Biochemist: The target is a MarR family transcriptional regulator: MKPRDVDPTDVRVLERNYDYAQKNVWLLAMWYECETKRMVELLAKHGIELSRNDRRQFGAYYRSLQRSREM

The starting nanobody is: EVQLLESGGGEVQPGGSLRLSCAASGFTISGYNTSWYRQAPGKQREWVSHISPRGRIHYAESVKGRFTISRDNAKNTLYLQMSSLRAEDTAVYYCARHIIDGGYIYTVWGQGTLVTVKP

Modelled complex:
Amino acid sequence: MKPRDVDPTDVRVLERNYDYAQKNVWLLAMWYECETKRMVELLAKHGIELSRNDRRQFGAYYRSLQRSREM
Amino acid sequence: EVQLLESGGGEVQPGGSLRLSCAASGFTISGYNTSWYRQAPGKQREWVSHISPRGRIHYAESVKGRFTISRDNAKNTLYLQMSSLRAEDTAVYYCARHIIDGGYIYTVWGQGTLVTVKP
């Protein structure tokens, strides 16, 4: 199975869709038919903050991605 | 014209079962991401279950093991089999079709069917 291309050129698309998913990264990943960590990577790439609930599960991973970009 | 029509709601006792149906028209149900959502009074509409065009199925943690999503492509109908019902499952249940167009997610909603689990 080939993953869908979920990386939009306009960050506002991803921000709107995350809000539309009730800021639930798992639900967003299901709509794009990709792995949840892939969606976390895209949100981090585009500087979109995780919701409090998503930070409980993915906060450490998200922060590691932010640190990598700073280096 | 795209339409979704839910049915099968009603009153049940705790521990009871119901099967919800969502008859789809204007599109082929197996070609789209489709879901069940629910909305309790005074709360935000929350996702319950999802089936993808490829047949991948997911559930909200609160319903896992109790609810089963399925579809009958010949009848163009989505189902939600609910069992071990609890008072907190009381809500209006909606089926939904999702698409991605121009990158944006769009949803078509049904009108809803009420499920009441008596205390």

Structural biologist: All structures and binding effects here are predictions, not measurements, and may be mistaken.

Biochemist: Numbering each chain sequentially, what does Y104E in the binder's CDR3 do?

Structural biologist: It is predicted to impair binding. Y104 rests against V13 and R16 on a target helix, whereas the glutamate variant cannot be placed reliably. A negative charge might seem to suit arginine, but it probably cannot replace the ring's broad surface. The starting design remains the parent.

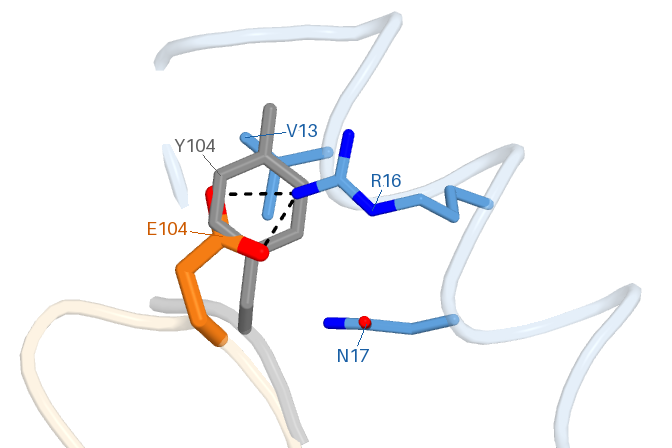
Y104E, with the old side chain in gray, the new one in orange, and target V13, R16 and N17 in blue. These views use one predicted model apiece and draw its polar contacts as dashes; a bond that most other predictions lack is treated as absent in the text.

Biochemist: What about H98F/Y104Q, both in CDR3?

Structural biologist: That variant scores below the parent. Binder H98 originally lies against target W31, but there is no dependable model of the new contacts. Losing the ring at 104 may again be costly, although phenylalanine could also contribute.

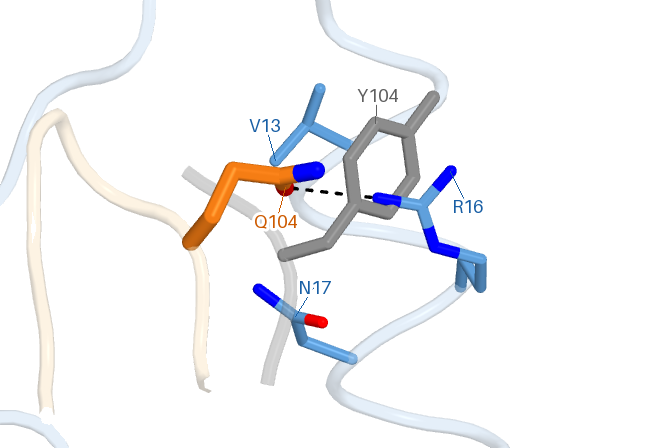
Y104Q beside target V13, R16 and N17.

Biochemist: And Y106N, further along that loop?

Structural biologist: Predicted binding is about the same. Y106 only grazes target R16 and Y20. Asparagine gains a hydrogen bond to R16, while the backbone of binder G103 loses one to target Y32. Those changes may offset each other, and the parent is kept.

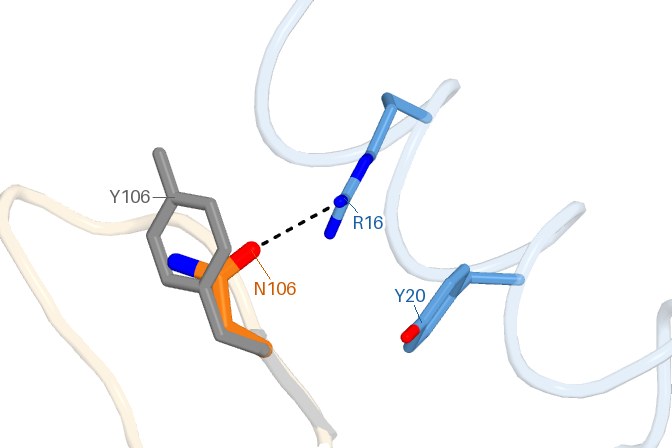
Y106N with target R16 and Y20.

Biochemist: How does N33H/H58Y fare?

Structural biologist: It scores roughly level with the parent and is not retained. In CDR1, H33 settles against target W31 and E33, which asparagine only brushes. In CDR2, Y58 keeps histidine's contact with target M30 but loses W26. A gain could be masking a loss, or both replacements could be neutral.

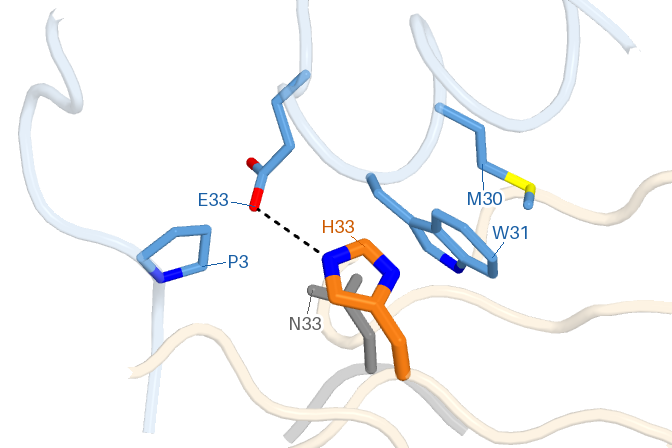
N33H among target P3, M30, W31 and E33.

Biochemist: What happens with H58L/H98E?

Structural biologist: It outperforms the parent in silico by a wide margin. L58 keeps the contacts with target W26 and M30 and adds L27, so leucine plausibly suits this nonpolar helical patch better than histidine does. E98 leans on target W31, as H98 does.

Nearby, binder H50 gains contact with target L27, and binder R56 with M30, while binder I100 and G103 let go of target Y32. The credit cannot be divided between the replacements, and both enter the new parent.

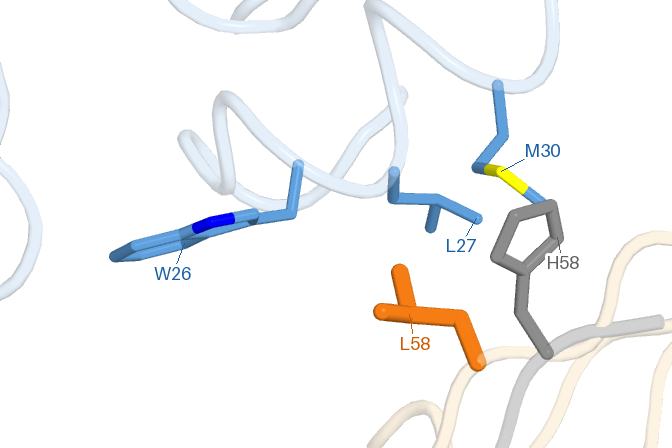
H58L with target W26, L27 and M30.

Biochemist: From that parent, what does R56S/E98R do?

Structural biologist: Predicted binding is far weaker. The short serine scarcely reaches target M30, where binder R56 rests. R98 still meets target W31, but reverses the charge. Despite some new contacts around target W31 and Y32, framework residues R45 and W47 lose their backbone hydrogen bonds to target Q22, and binder Y104 loses target R16. Either replacement could be unsettling the interface, and neither is kept.

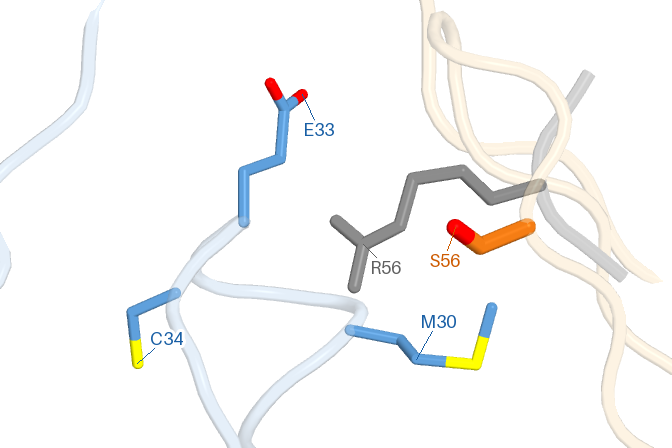
R56S near target M30, E33 and C34.

Biochemist: How about N33V/Y104W?

Structural biologist: It scores far below the parent. N33 only skims target M30 and W31, while Y104 sits against V13 and R16. The variant has no trustworthy bound structure. Tryptophan is aromatic too, yet may be too bulky here, and valine's share in the loss is unknown.

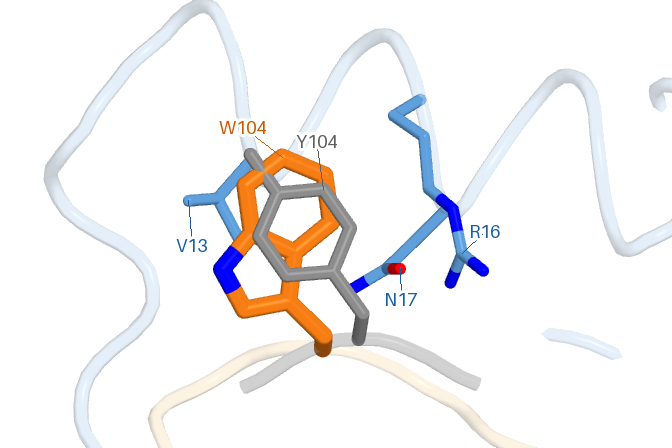
Y104W alongside target V13, R16 and N17.

Biochemist: What is the prediction for N33D/I105Y?

Structural biologist: It is expected to be a much weaker binder. In the parent's CDR3, I105 makes backbone hydrogen bonds to target R16 and N17 and nestles among N17, Y20 and W31. Tyrosine might crowd that site, and aspartate might be unwelcome near target E33. The variant's placement is too uncertain to check either idea.

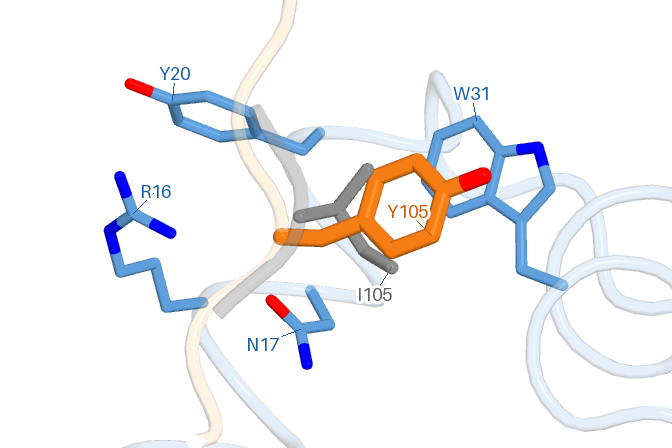
I105Y amid target R16, N17, Y20 and W31.

Biochemist: And H50W/R54A in CDR2?

Structural biologist: The pair underperforms in silico. H50 touches both L27 and M30 on the target, but the larger tryptophan retains only M30. Alanine removes a marginal contact between binder R54 and target E33. Binder I105 gains target Y32, apparently too little to compensate, so the parent stands.

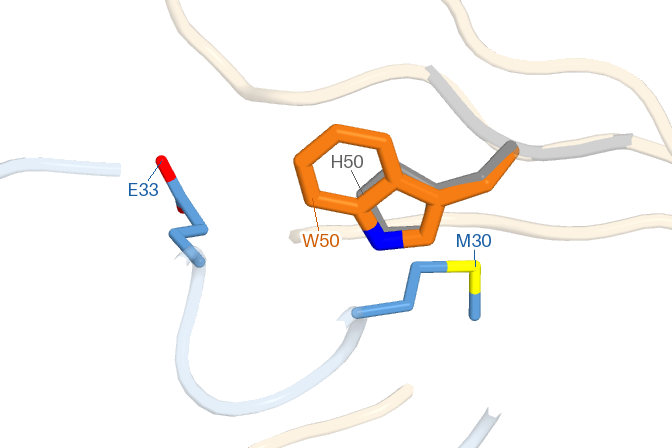
H50W near target M30 and E33, with the old binder superimposed on the new pose.

Biochemist: What comes of N33Y/T34M in CDR1?

Structural biologist: It is predicted to impair binding severely. N33 has only glancing contacts with target M30 and W31, and T34 has no persistent ones. With no credible arrangement for the new complex, the contacts do not explain so large a drop.

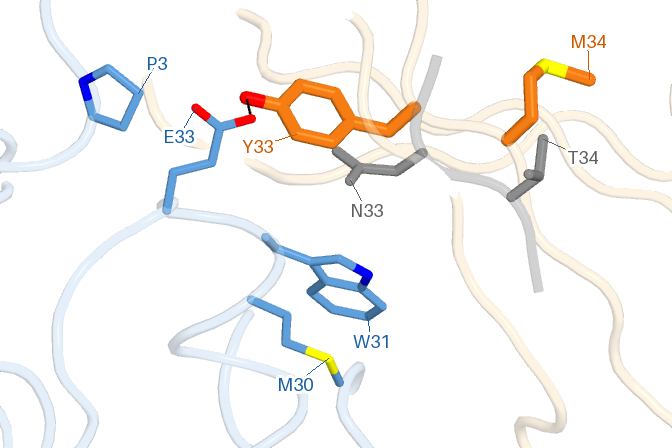
N33Y/T34M with target P3, M30, W31 and E33.

Biochemist: How does E98V/I105W compare?

Structural biologist: It scores well below the parent, a large loss. Both original residues touch target W31, and I105 also holds the target helix through its backbone. No reliable pose emerges. Tryptophan may overfill the space that isoleucine occupies, though removing glutamate could matter too.

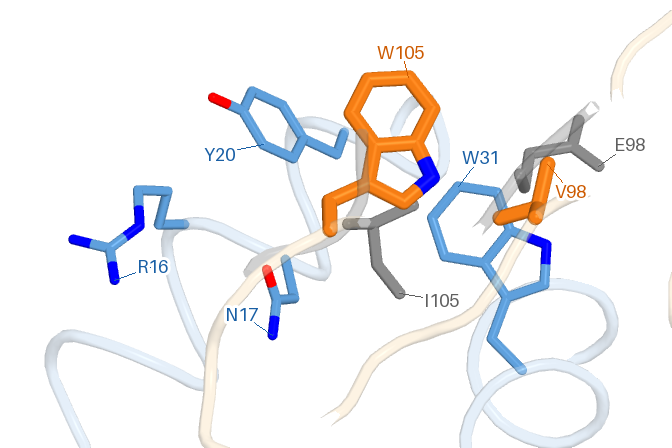
E98V/I105W beside target R16, N17, Y20 and W31.

Biochemist: What about R54H/L58V?

Structural biologist: Predicted binding is much weaker. H54, like arginine, hardly reaches target E33. The clearer change is at 58, where leucine spans target W26, L27 and M30 but valine reaches only M30. A new hydrogen bond from binder R56 to the backbone of target C34 does not rescue the variant. This suggests that reach matters as well as hydrophobicity, although L58V is not isolated.

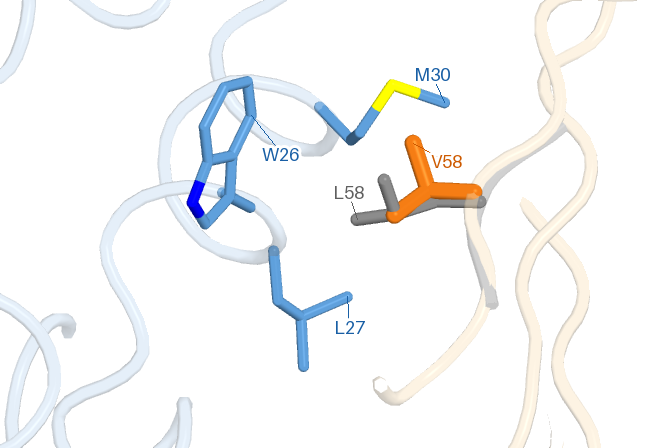
L58V next to target W26, L27 and M30.

Biochemist: What does N33W/T107K give?

Structural biologist: It underperforms heavily in silico. T107 in CDR3 lies against target Y20 and hydrogen-bonds to it through both backbone and side chain. Lysine brings a long, charged group to that aromatic surface, while tryptophan adds bulk at the lightly engaged position 33. Either might interfere, but the complex cannot be modelled with confidence.

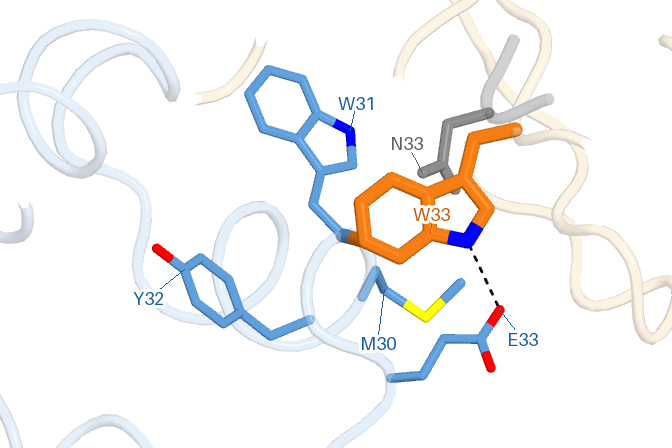
N33W near target M30, W31, Y32 and E33.

Biochemist: And G102R/T107L in CDR3?

Structural biologist: This pair is predicted to improve binding. L107 gives up threonine's side-chain hydrogen bond, keeps the backbone bond to target Y20, and lies against both Y20 and W31. Leucine plausibly suits those aromatic neighbours. R102 just brushes target V13, whereas glycine has no lasting contact.

Elsewhere, binder E98 gains a salt bridge to target R4, which binder I100 also touches. Binder Y106 settles onto target R16, while binder I105 loses Y20. Either replacement could drive these shifts, and both carry forward.

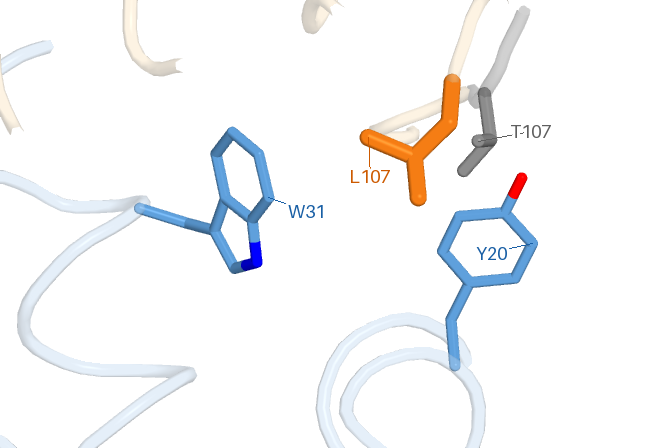
T107L with target Y20 and W31.

Biochemist: What does N33H do alone on this parent?

Structural biologist: It scores above the parent and is kept. N33 rests on target W31, whereas histidine hydrogen-bonds to target R4 and E33 and also lies against E33. Its ring can both donate and accept hydrogen bonds, which may help it link these loop residues. The level result for N33H/H58Y could reflect either the accompanying tyrosine or the different parent.

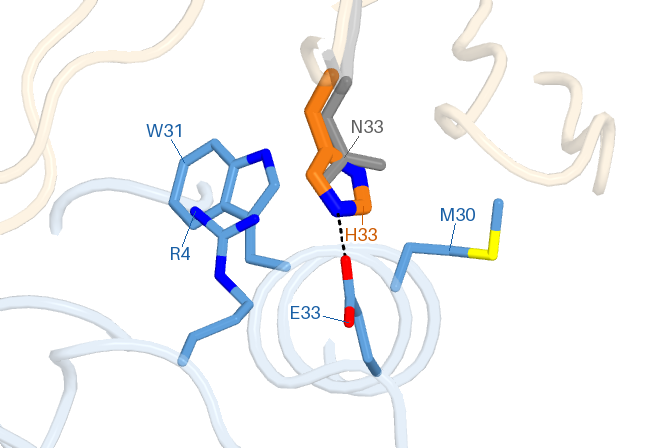
N33H among target R4, M30, W31 and E33.

Biochemist: How does R102D/Y106T fare?

Structural biologist: Predicted binding is essentially unchanged, so the parent stays. Position 102 only grazes target V13 with either charge. Threonine trades tyrosine's packing against target R16 for faint contacts with R16 and Y20. Together with Y106N, this suggests that both positions are fairly tolerant.

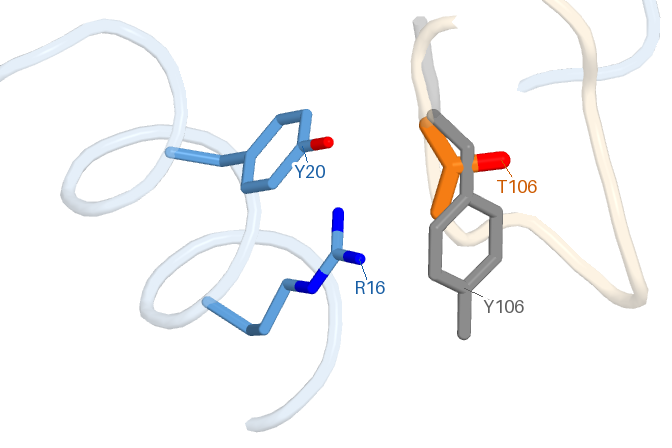
Y106T beside target R16 and Y20.

Biochemist: What is the effect of Y104D?

Structural biologist: The variant is expected to be a far weaker binder. Aspartate forms a salt bridge with target R16 but gives up tyrosine's packing against V13 and R16. Binder I105 loses its backbone bond to R16, and binder H33 and E98 lose their bonds to target R4, although E98 and I100 gain contacts with target W31. The new charge pair apparently cannot make up for the ring and the surrounding network.

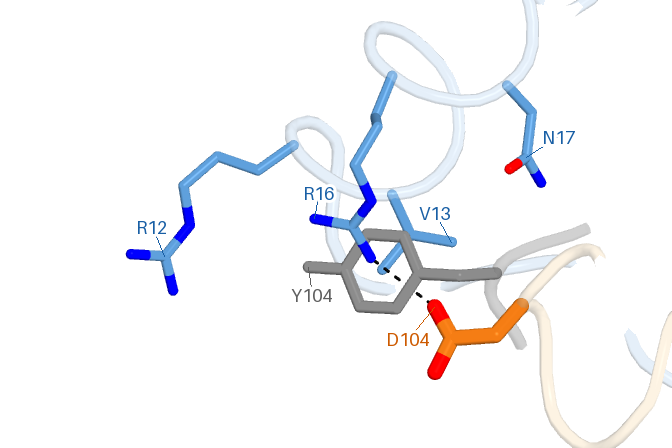
Y104D with target R12, V13, R16 and N17.

Biochemist: Which design is best overall?

Structural biologist: The one carrying N33H/H58L/H98E/G102R/T107L. It scores far above the start, and its interface is predicted with confidence.

Its sequence is: EVQLLESGGGEVQPGGSLRLSCAASGFTISGYHTSWYRQAPGKQREWVSHISPRGRILYAESVKGRFTISRDNAKNTLYLQMSSLRAEDTAVYYCAREIIDRGYIYLVWGQGTLVTVKP

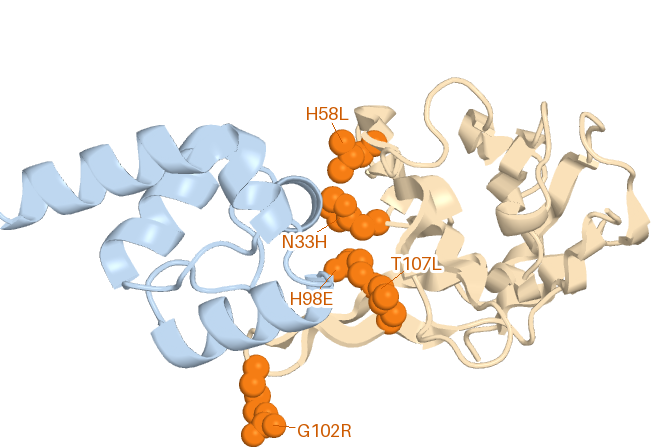
The whole final complex, with the target in pale blue, the binder in pale orange, and side chains that differ from the start as orange spheres.

Biochemist: So what does this target want from a binder?

Structural biologist: The predictions favor a CDR3 that hydrogen-bonds through its backbone at 103, 105 and 107 to the target helix bearing R16, N17 and Y20. Along that stretch, they favor tyrosine at 104 against target V13 and R16, isoleucine at 105 against V6, N17 and W31, and leucine at 107 against Y20.

The target's nonpolar W26, L27 and M30 patch is best covered by leucine at 58, supported by binder W47, H50 and R56, while the framework backbone at 45 and 47 holds target Q22. The charged target loops suit polar partners, with histidine at 33 bonding to R4 and E33, and glutamate at 98 pairing with R4. Binder positions 102 and 106 appear to allow more freedom.

The clearest thing to avoid is an acidic residue at 104. Less certainly, because the evidence comes from paired replacements, the predictions also disfavor large aromatics at 33, 50 and 105, tryptophan at 104, shorter side chains at 56 and 58, and positive charge at 98 or 107.